The target is a predicted lactoylglutathione lyase from Thermoactinomycetaceae.

Target sequence: MYQKIHREGIEVHRWVEPSGIYETHLHVRDLKKSVSFYQNQLGLKLCYSEPERKLAFFWVGQARQQMLGLWEKPEDQIVRSHFAFSVSLRDLELAPAFLAEQGIKYRDFFGNPGGEPTVHSWMPAASLYFEDPDGHSLEYIALLPEGPRPELGAIPLSRWRELHQQIDKK

Starting nanobody, numbered sequentially: QVQLVESGGGLVQPGGSLRLSCVASGFALSDYVNNWFRQAPGKEREFVAGVDWSGRSTYYADSVKGRFTVSRDDAKNTVYLQMNSLKPEDTGVYYCKRLDYGGVDELWGQGTQVTVSS

Folding the sequences together gives this model.
Amino acid sequence: MYQKIHREGIEVHRWVEPSGIYETHLHVRDLKKSVSFYQNQLGLKLCYSEPERKLAFFWVGQARQQMLGLWEKPEDQIVRSHFAFSVSLRDLELAPAFLAEQGIKYRDFFGNPGGEPTVHSWMPAASLYFEDPDGHSLEYIALLPEGPRPELGAIPLSRWRELHQQIDKK
Amino acid sequence: QVQLVESGGGLVQPGGSLRLSCVASGFALSDYVNNWFRQAPGKEREFVAGVDWSGRSTYYADSVKGRFTVSRDDAKNTVYLQMNSLKPEDTGVYYCKRLDYGGVDELWGQGTQVTVSS
Repeated sequence: MYQKIHREGIEVHRWVEPSGIYETHLHVRDLKKSVSFYQNQLGLKLCYSEPERKLAFFWVGQARQQMLGLWEKPEDQIVRSHFAFSVSLRDLELAPAFLAEQGIKYRDFFGNPGGEPTVHSWMPAASLYFEDPDGHSLEYIALLPEGPRPELGAIPLSRWRELHQQIDKK
Repeated sequence: QVQLVESGGGLVQPGGSLRLSCVASGFALSDYVNNWFRQAPGKEREFVAGVDWSGRSTYYADSVKGRFTVSRDDAKNTVYLQMNSLKPEDTGVYYCKRLDYGGVDELWGQGTQVTVSS
């Protein structure tokens, strides 16, 4: 049952409106290995752990903005999951070099290893994909400033820029 | 039950053409990204071509651009790879792959051999 809210003689219906996803959790087969991956390779800040309960939590972005939780589980209980980290377009353009430096293989949307970022034209946003130690599908995604172009489908970032006459300013 | 089956490979002379087919069973190809990869002896699998779930956006490795065309027939639940102007370096096992938008649900076919030799 939704709650009706009255304000200045005008009836207004108000829903609970989430402002974002504060946290998500992953099951991992080897917590120490995964903590090393997210902390030492991806650079997330560890904020809480309970070794006896086999869990660890990381800030995503600044402290108290978003969190990632890791829970160690038996291998037969691991279900591959997906989520995307929001990043700036500048950081997305740096991500290939960053991931390569960390020894992390990455791919474009089509599965081409070492490809340039893919634009999902309907959002629009540019994306790059990689995996954690358990095969969870991770993504860096950056919103693009142009309007949606769903008719274009998924195209390379370089092609998106040609169509919009944007010059790579790196 | 849920599978991808490639066909259409064979022996062809340089400059020749082949059309590969990949038939999906147990799911609709239009719910996934549909890709072709290939693997030469002693090498890792490499991306060749792909088509998104809508069937409208295609992407090609630089080595095959202008020579290969990927397409999909949703009524036959089949993805094709038309290979023209074949070169000896195109030799390898060609695999069909599906992948969901999240990159979690992937499936590979068993592969079909393509040999380009005079």

All structures and outcomes here come from computation, not from experiment.

## Mutant 1

Problem: Can you tell me whether Y to S at position 59 improves or worsens binding?

Solution: It greatly improves predicted binding and becomes the reference. In the binder's CDR2, Y59 lies against target F110, N112 and P156. Serine keeps only F110, while binder F47 gains target G111. Removing the ring may let the binder settle closer to this loop.

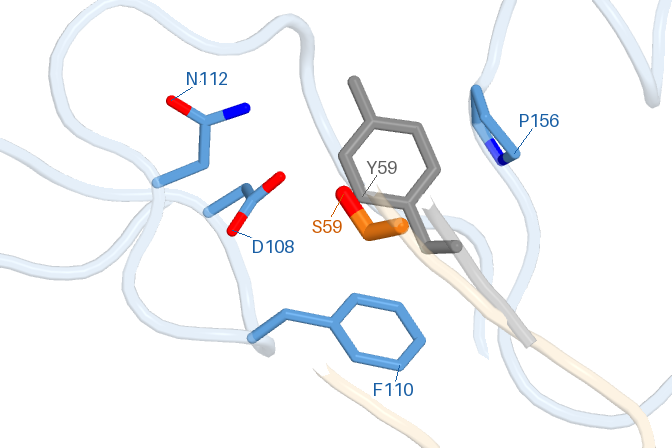
Y to S at position 59 near target F110, N112 and P156, with the old side chain gray, the new one orange and target residues blue. The close-ups each come from a single predicted structure, whose polar contacts are dashed; only those that persist from model to model count as bonds in the text.

## Mutant 2

Problem: Does D to E at position 52 make the binder less effective?

Solution: No, it is predicted to be about equally effective, so the reference stays. This CDR2 residue keeps target F110 and trades a hydrogen bond with the target's A154 backbone for contact with F109. Binder R56 also reaches target E151. Gains and losses may cancel.

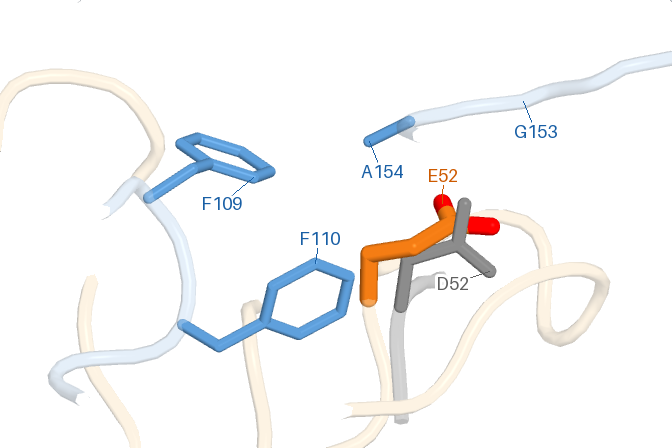
D to E at position 52, with target F109, F110 and A154.

## Mutant 3

Problem: With D to N at position 52 and Y to T at position 101, would the binder hold on more firmly?

Solution: No, less firmly in the prediction, and both are dropped. N52 loses the bond to target A154 and only grazes F109 and F110. In CDR3, T101 keeps target F109 but loses H120. Binder S57 also loses its hydrogen bond to the target's L152 backbone.

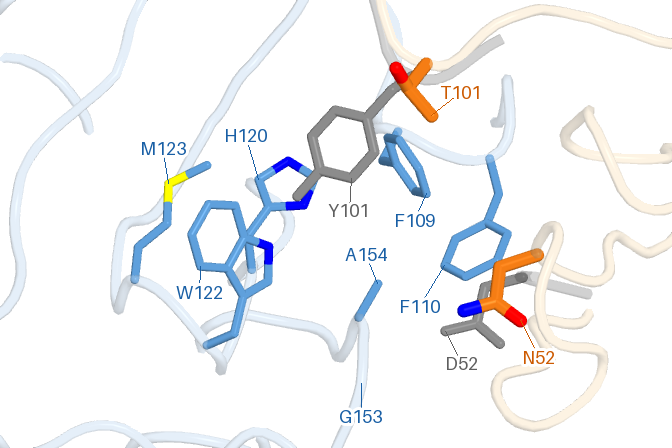
D to N at position 52 and Y to T at position 101, with target F109, F110, H120 and A154.

## Mutant 4

Problem: May I ask whether T to L at position 58 with S to F at position 59 is bad news for binding?

Solution: Yes, very bad news for predicted binding, and neither is kept. Binder position 58 loses its faint contact with target F110, while F59 touches F110 and P156. A ring at 59 may bring back crowding, though the two mutations cannot be separated.

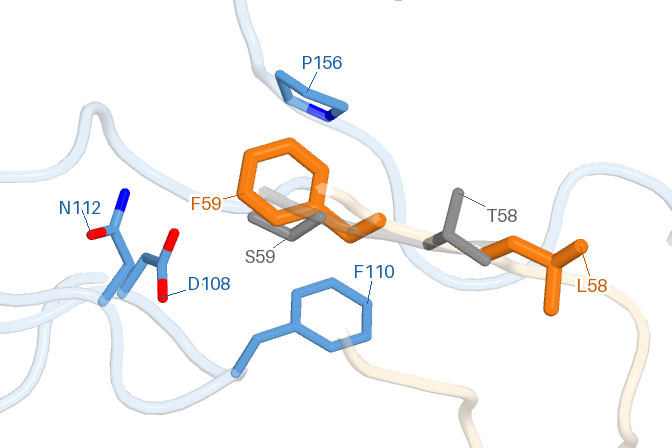
T to L at position 58 and S to F at position 59, with target F110, N112 and P156.

## Mutant 5

Problem: How does the mutant with S to N at position 57 bind compared with the reference?

Solution: It is predicted to bind more tightly and becomes the reference. Both CDR2 side chains touch target A154 and hydrogen-bond to the backbone of L152 and A154. Asparagine also reaches target F110, and its longer amide may fit this site better.

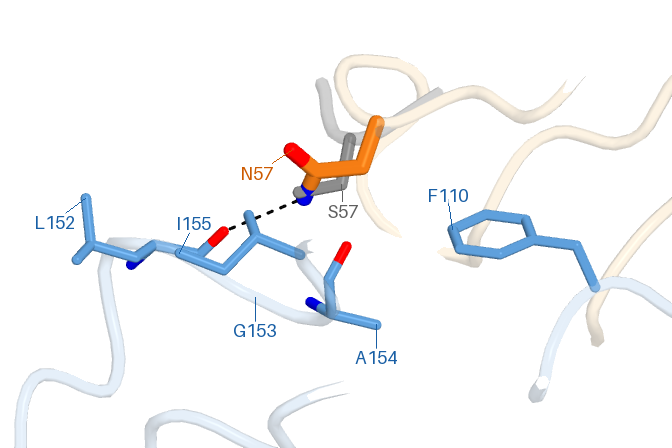
S to N at position 57, with target F110, L152 and A154.

## Mutant 6

Problem: Is V to D at position 104 likely to make the binder stickier?

Solution: No, it is predicted to be less sticky and is discarded. This CDR3 residue still rests against target R80, S81 and H82, but its backbone hydrogen bond to R80 disappears. Despite the nearby arginine, the spot seems to suit a compact nonpolar group better than a carboxylate.

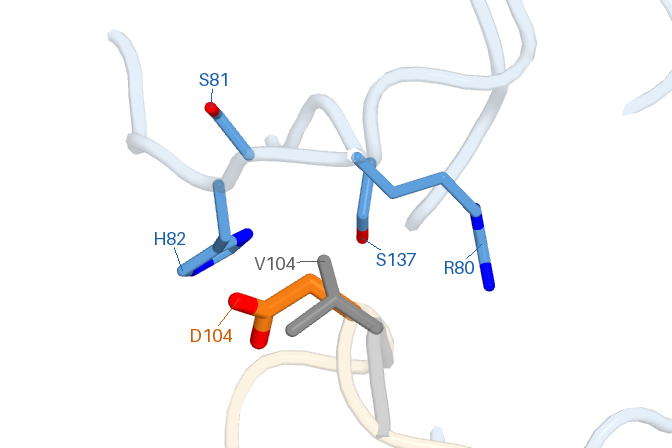
V to D at position 104, with target R80, S81 and H82.

## Mutant 7

Problem: Does L to I at position 99 improve or worsen binding?

Solution: Neither; the prediction looks neutral, and the reference stands. Leucine in CDR3 only brushes target R107, and isoleucine makes no lasting contact, so there is probably little to lose.

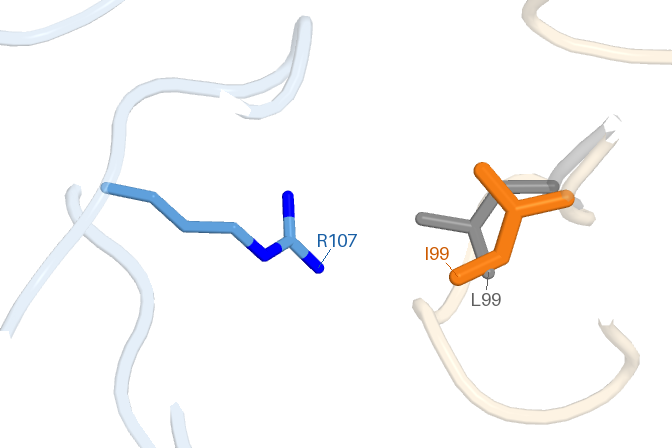
L to I at position 99, with target R107.

## Mutant 8

Problem: Do D to E at position 52 and L to Y at position 99 make the binder less effective?

Solution: No, it is predicted to be more effective, and both enter the reference. E52 gives up the hydrogen bond to target A154 but touches F109, F110 and A154. Where leucine hardly reached, Y99 lies against target R107 and hydrogen-bonds to it and to the backbone of F109, F110 and G111. E52 alone was neutral earlier, which hints at tyrosine, though the pair may cooperate.

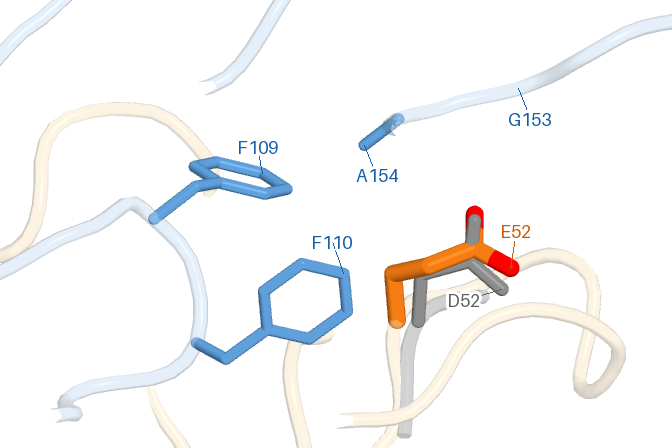
D to E at position 52, with target F109, F110 and A154.

## Mutant 9

Problem: With Y to F at position 99 and Y to V at position 101, would the binder grip more firmly?

Solution: No, the modelled grip is weaker, and both are dropped. F99 touches target R107 and F110 but, lacking a hydroxyl, loses tyrosine's hydrogen bonds. V101 keeps target F109 without H120 or M123, and binder E52 loses target F109 and A154. The missing hydroxyl is a plausible cause, but is not tested alone.

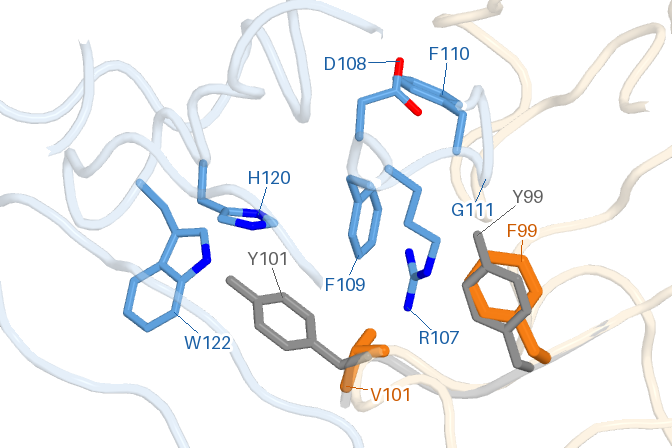
Y to F at position 99 and Y to V at position 101, with target R107, F109, F110 and H120.

## Mutant 10

Problem: Is E to Y at position 52 with V to H at position 104 bad news for binding?

Solution: Yes, predicted binding falls sharply, and the reference stays. Y52 adds target G153, but H104 loses its backbone bond to target R80 and only skims R80 and H82. Binder E44 loses its salt bridge to target K105, while binder F47 and N57 lose target P113 and F110, respectively. Either bulky ring might shift the binder.

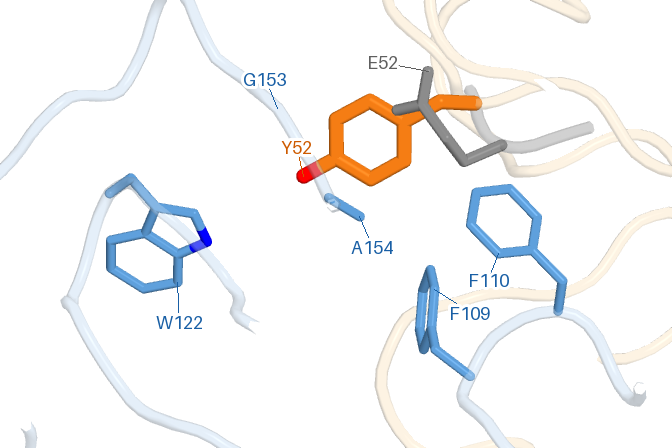
E to Y at position 52, with target F109, F110, G153 and A154.

## Mutant 11

Problem: How does the mutant with T to S at position 58 and Y to D at position 99 compare with the reference?

Solution: It is expected to bind more weakly and is set aside. Binder position 58 grazes target F110 either way. D99 loses tyrosine's whole network with target R107 and F109 to G111, and binder V104 loses its bond to target R80. Aspartate is probably too short here, despite a charge that complements arginine.

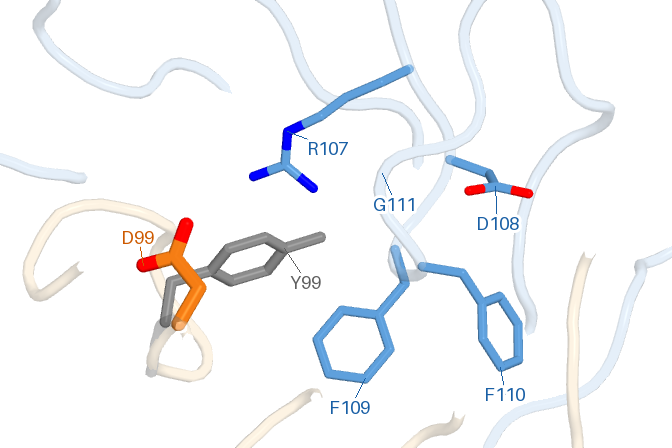
Y to D at position 99, with target R107, F109, F110 and G111.

## Mutant 12

Problem: Is N to S at position 57 likely to make the binder stickier?

Solution: No, it is predicted to be less sticky, so N57 stays. Serine keeps the same contacts with target F110, L152 and A154, so these do not explain the loss. Binder E106 now approaches target E131, which may add repulsion.

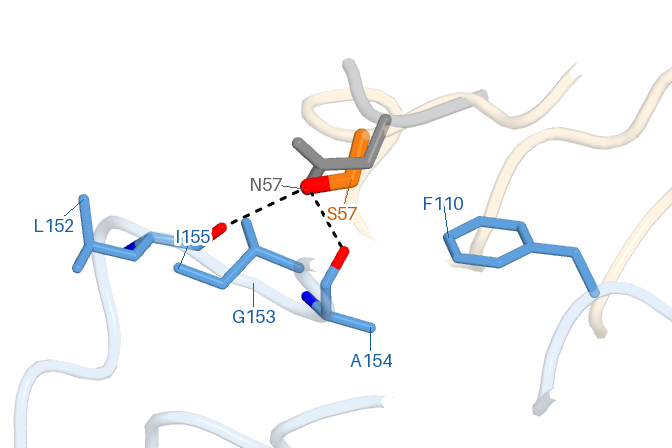
N to S at position 57, with target F110, L152 and A154.

## Mutant 13

Problem: Can you tell me whether Y to T at position 101 improves or worsens binding?

Solution: Neither; predicted binding is about the same, and Y101 remains. Threonine keeps target F109 and gives up H120 and M123, which therefore seem dispensable. This casts suspicion on N52 in mutant 3, although that reference differed.

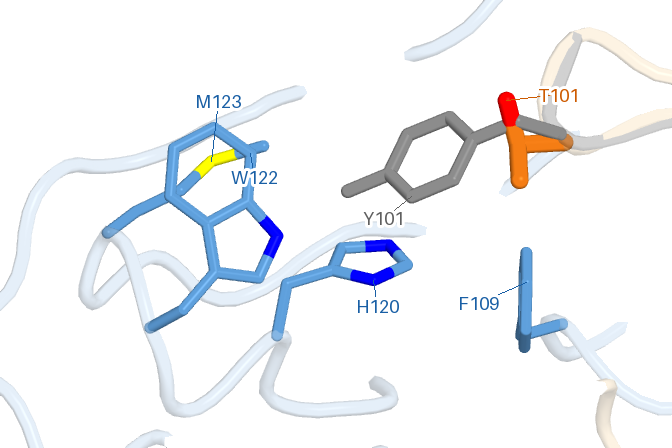
Y to T at position 101, with target F109, H120 and M123.

## Mutant 14

Problem: Does V to L at position 33 make the binder less effective?

Solution: Yes, it is less effective in the prediction and is not kept. Both CDR1 side chains touch target F109, but with leucine, binder F47 loses target F110 and binder E52 loses target F109 and A154. The extra bulk may push these neighbours away.

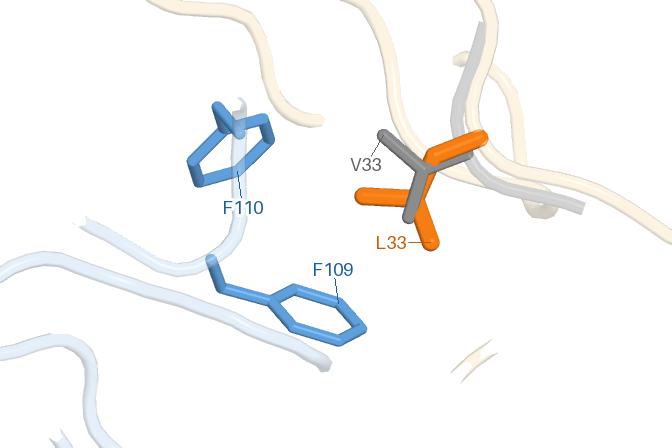
V to L at position 33, with target F109 and F110.

## Mutant 15

Problem: With N to I at position 35 and Y to R at position 101, would the binder hold on more firmly?

Solution: No, the computed hold is weaker, and both are dropped. In CDR1, isoleucine cannot make asparagine's hydrogen bond to the target's F110 backbone. R101 keeps target F109 but loses H120 and M123. Binder F47 also loses target F110, E52 loses F109, and Y99 loses its bond to F110. Since threonine is tolerated at 101, the cause may be I35 or arginine's size and charge.

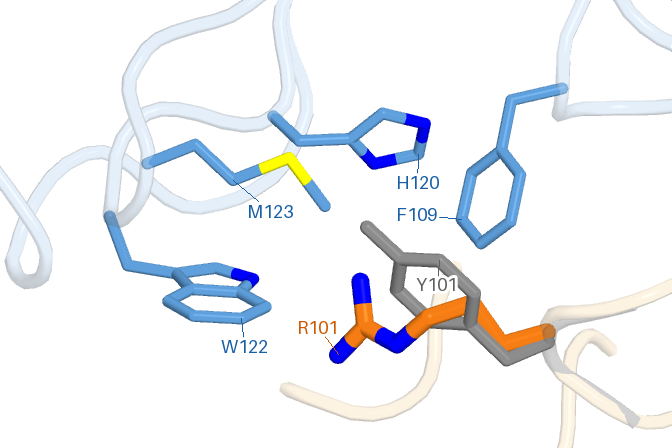
Y to R at position 101, with target F109, H120 and M123.

## Mutant 16

Problem: May I ask whether Y to P at position 99 is bad news for binding?

Solution: Yes, predicted binding is far weaker, so Y99 stays. Proline loses all of tyrosine's contacts with target R107 and F109 to G111. Binder E52 loses target F109, and binder G102 loses its backbone bonds to target H82 and S137, suggesting that proline also distorts CDR3.

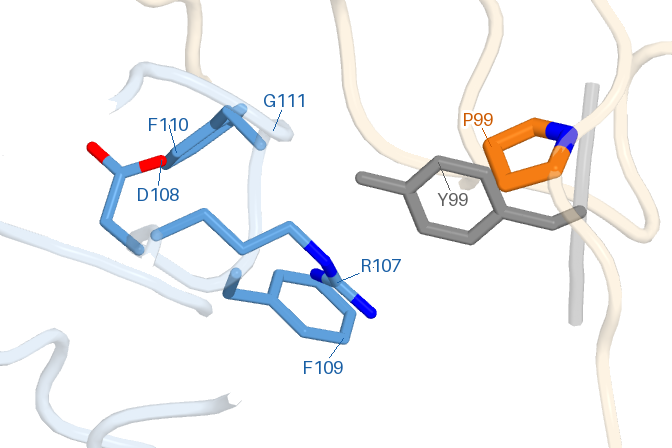
Y to P at position 99, with target R107, F109, F110 and G111.

## What the target wants

The best design is mutant 8, predicted to bind far better than the start. It carries Y to S at position 59, S to N at position 57, D to E at position 52 and L to Y at position 99.

Final sequence: QVQLVESGGGLVQPGGSLRLSCVASGFALSDYVNNWFRQAPGKEREFVAGVEWSGRNTSYADSVKGRFTVSRDDAKNTVYLQMNSLKPEDTGVYYCKRYDYGGVDELWGQGTQVTVSS

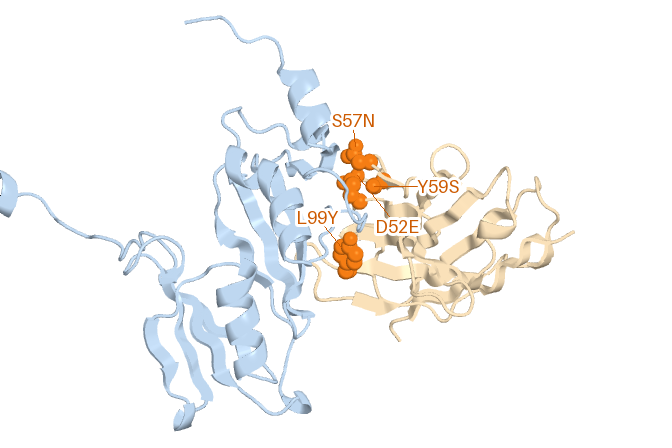
The final complex, with the target pale blue, the binder pale orange and the changed side chains as orange spheres.

The predictions favor a close fit around the target's loop from R107 to P113, especially F109 and F110. On the binder, they favor tyrosine at 99 to hydrogen-bond with that loop, small serine at 59, compact valine at 33 and asparagine at 57, which bonds to the target's L152 and A154 backbone. Binder F47 and the polar N35 also engage the loop. Position 52 accepts either acidic residue, with glutamate retained alongside Y99.

At a second patch, the backbone of binder G102 to V104 bonds to target R80, H82 and S137, with valine preferred at 104. Binder E44 and E106 form salt bridges with target K105 and R80, respectively. Position 101 tolerates threonine.

The predictions argue against tyrosine at 59, leucine at 33, aspartate at 104 and proline at 99. Rings at 52 or 104, phenylalanine at 59, loss of the hydroxyl at 99 and a nonpolar residue at 35 also look risky, though that evidence comes from paired mutations.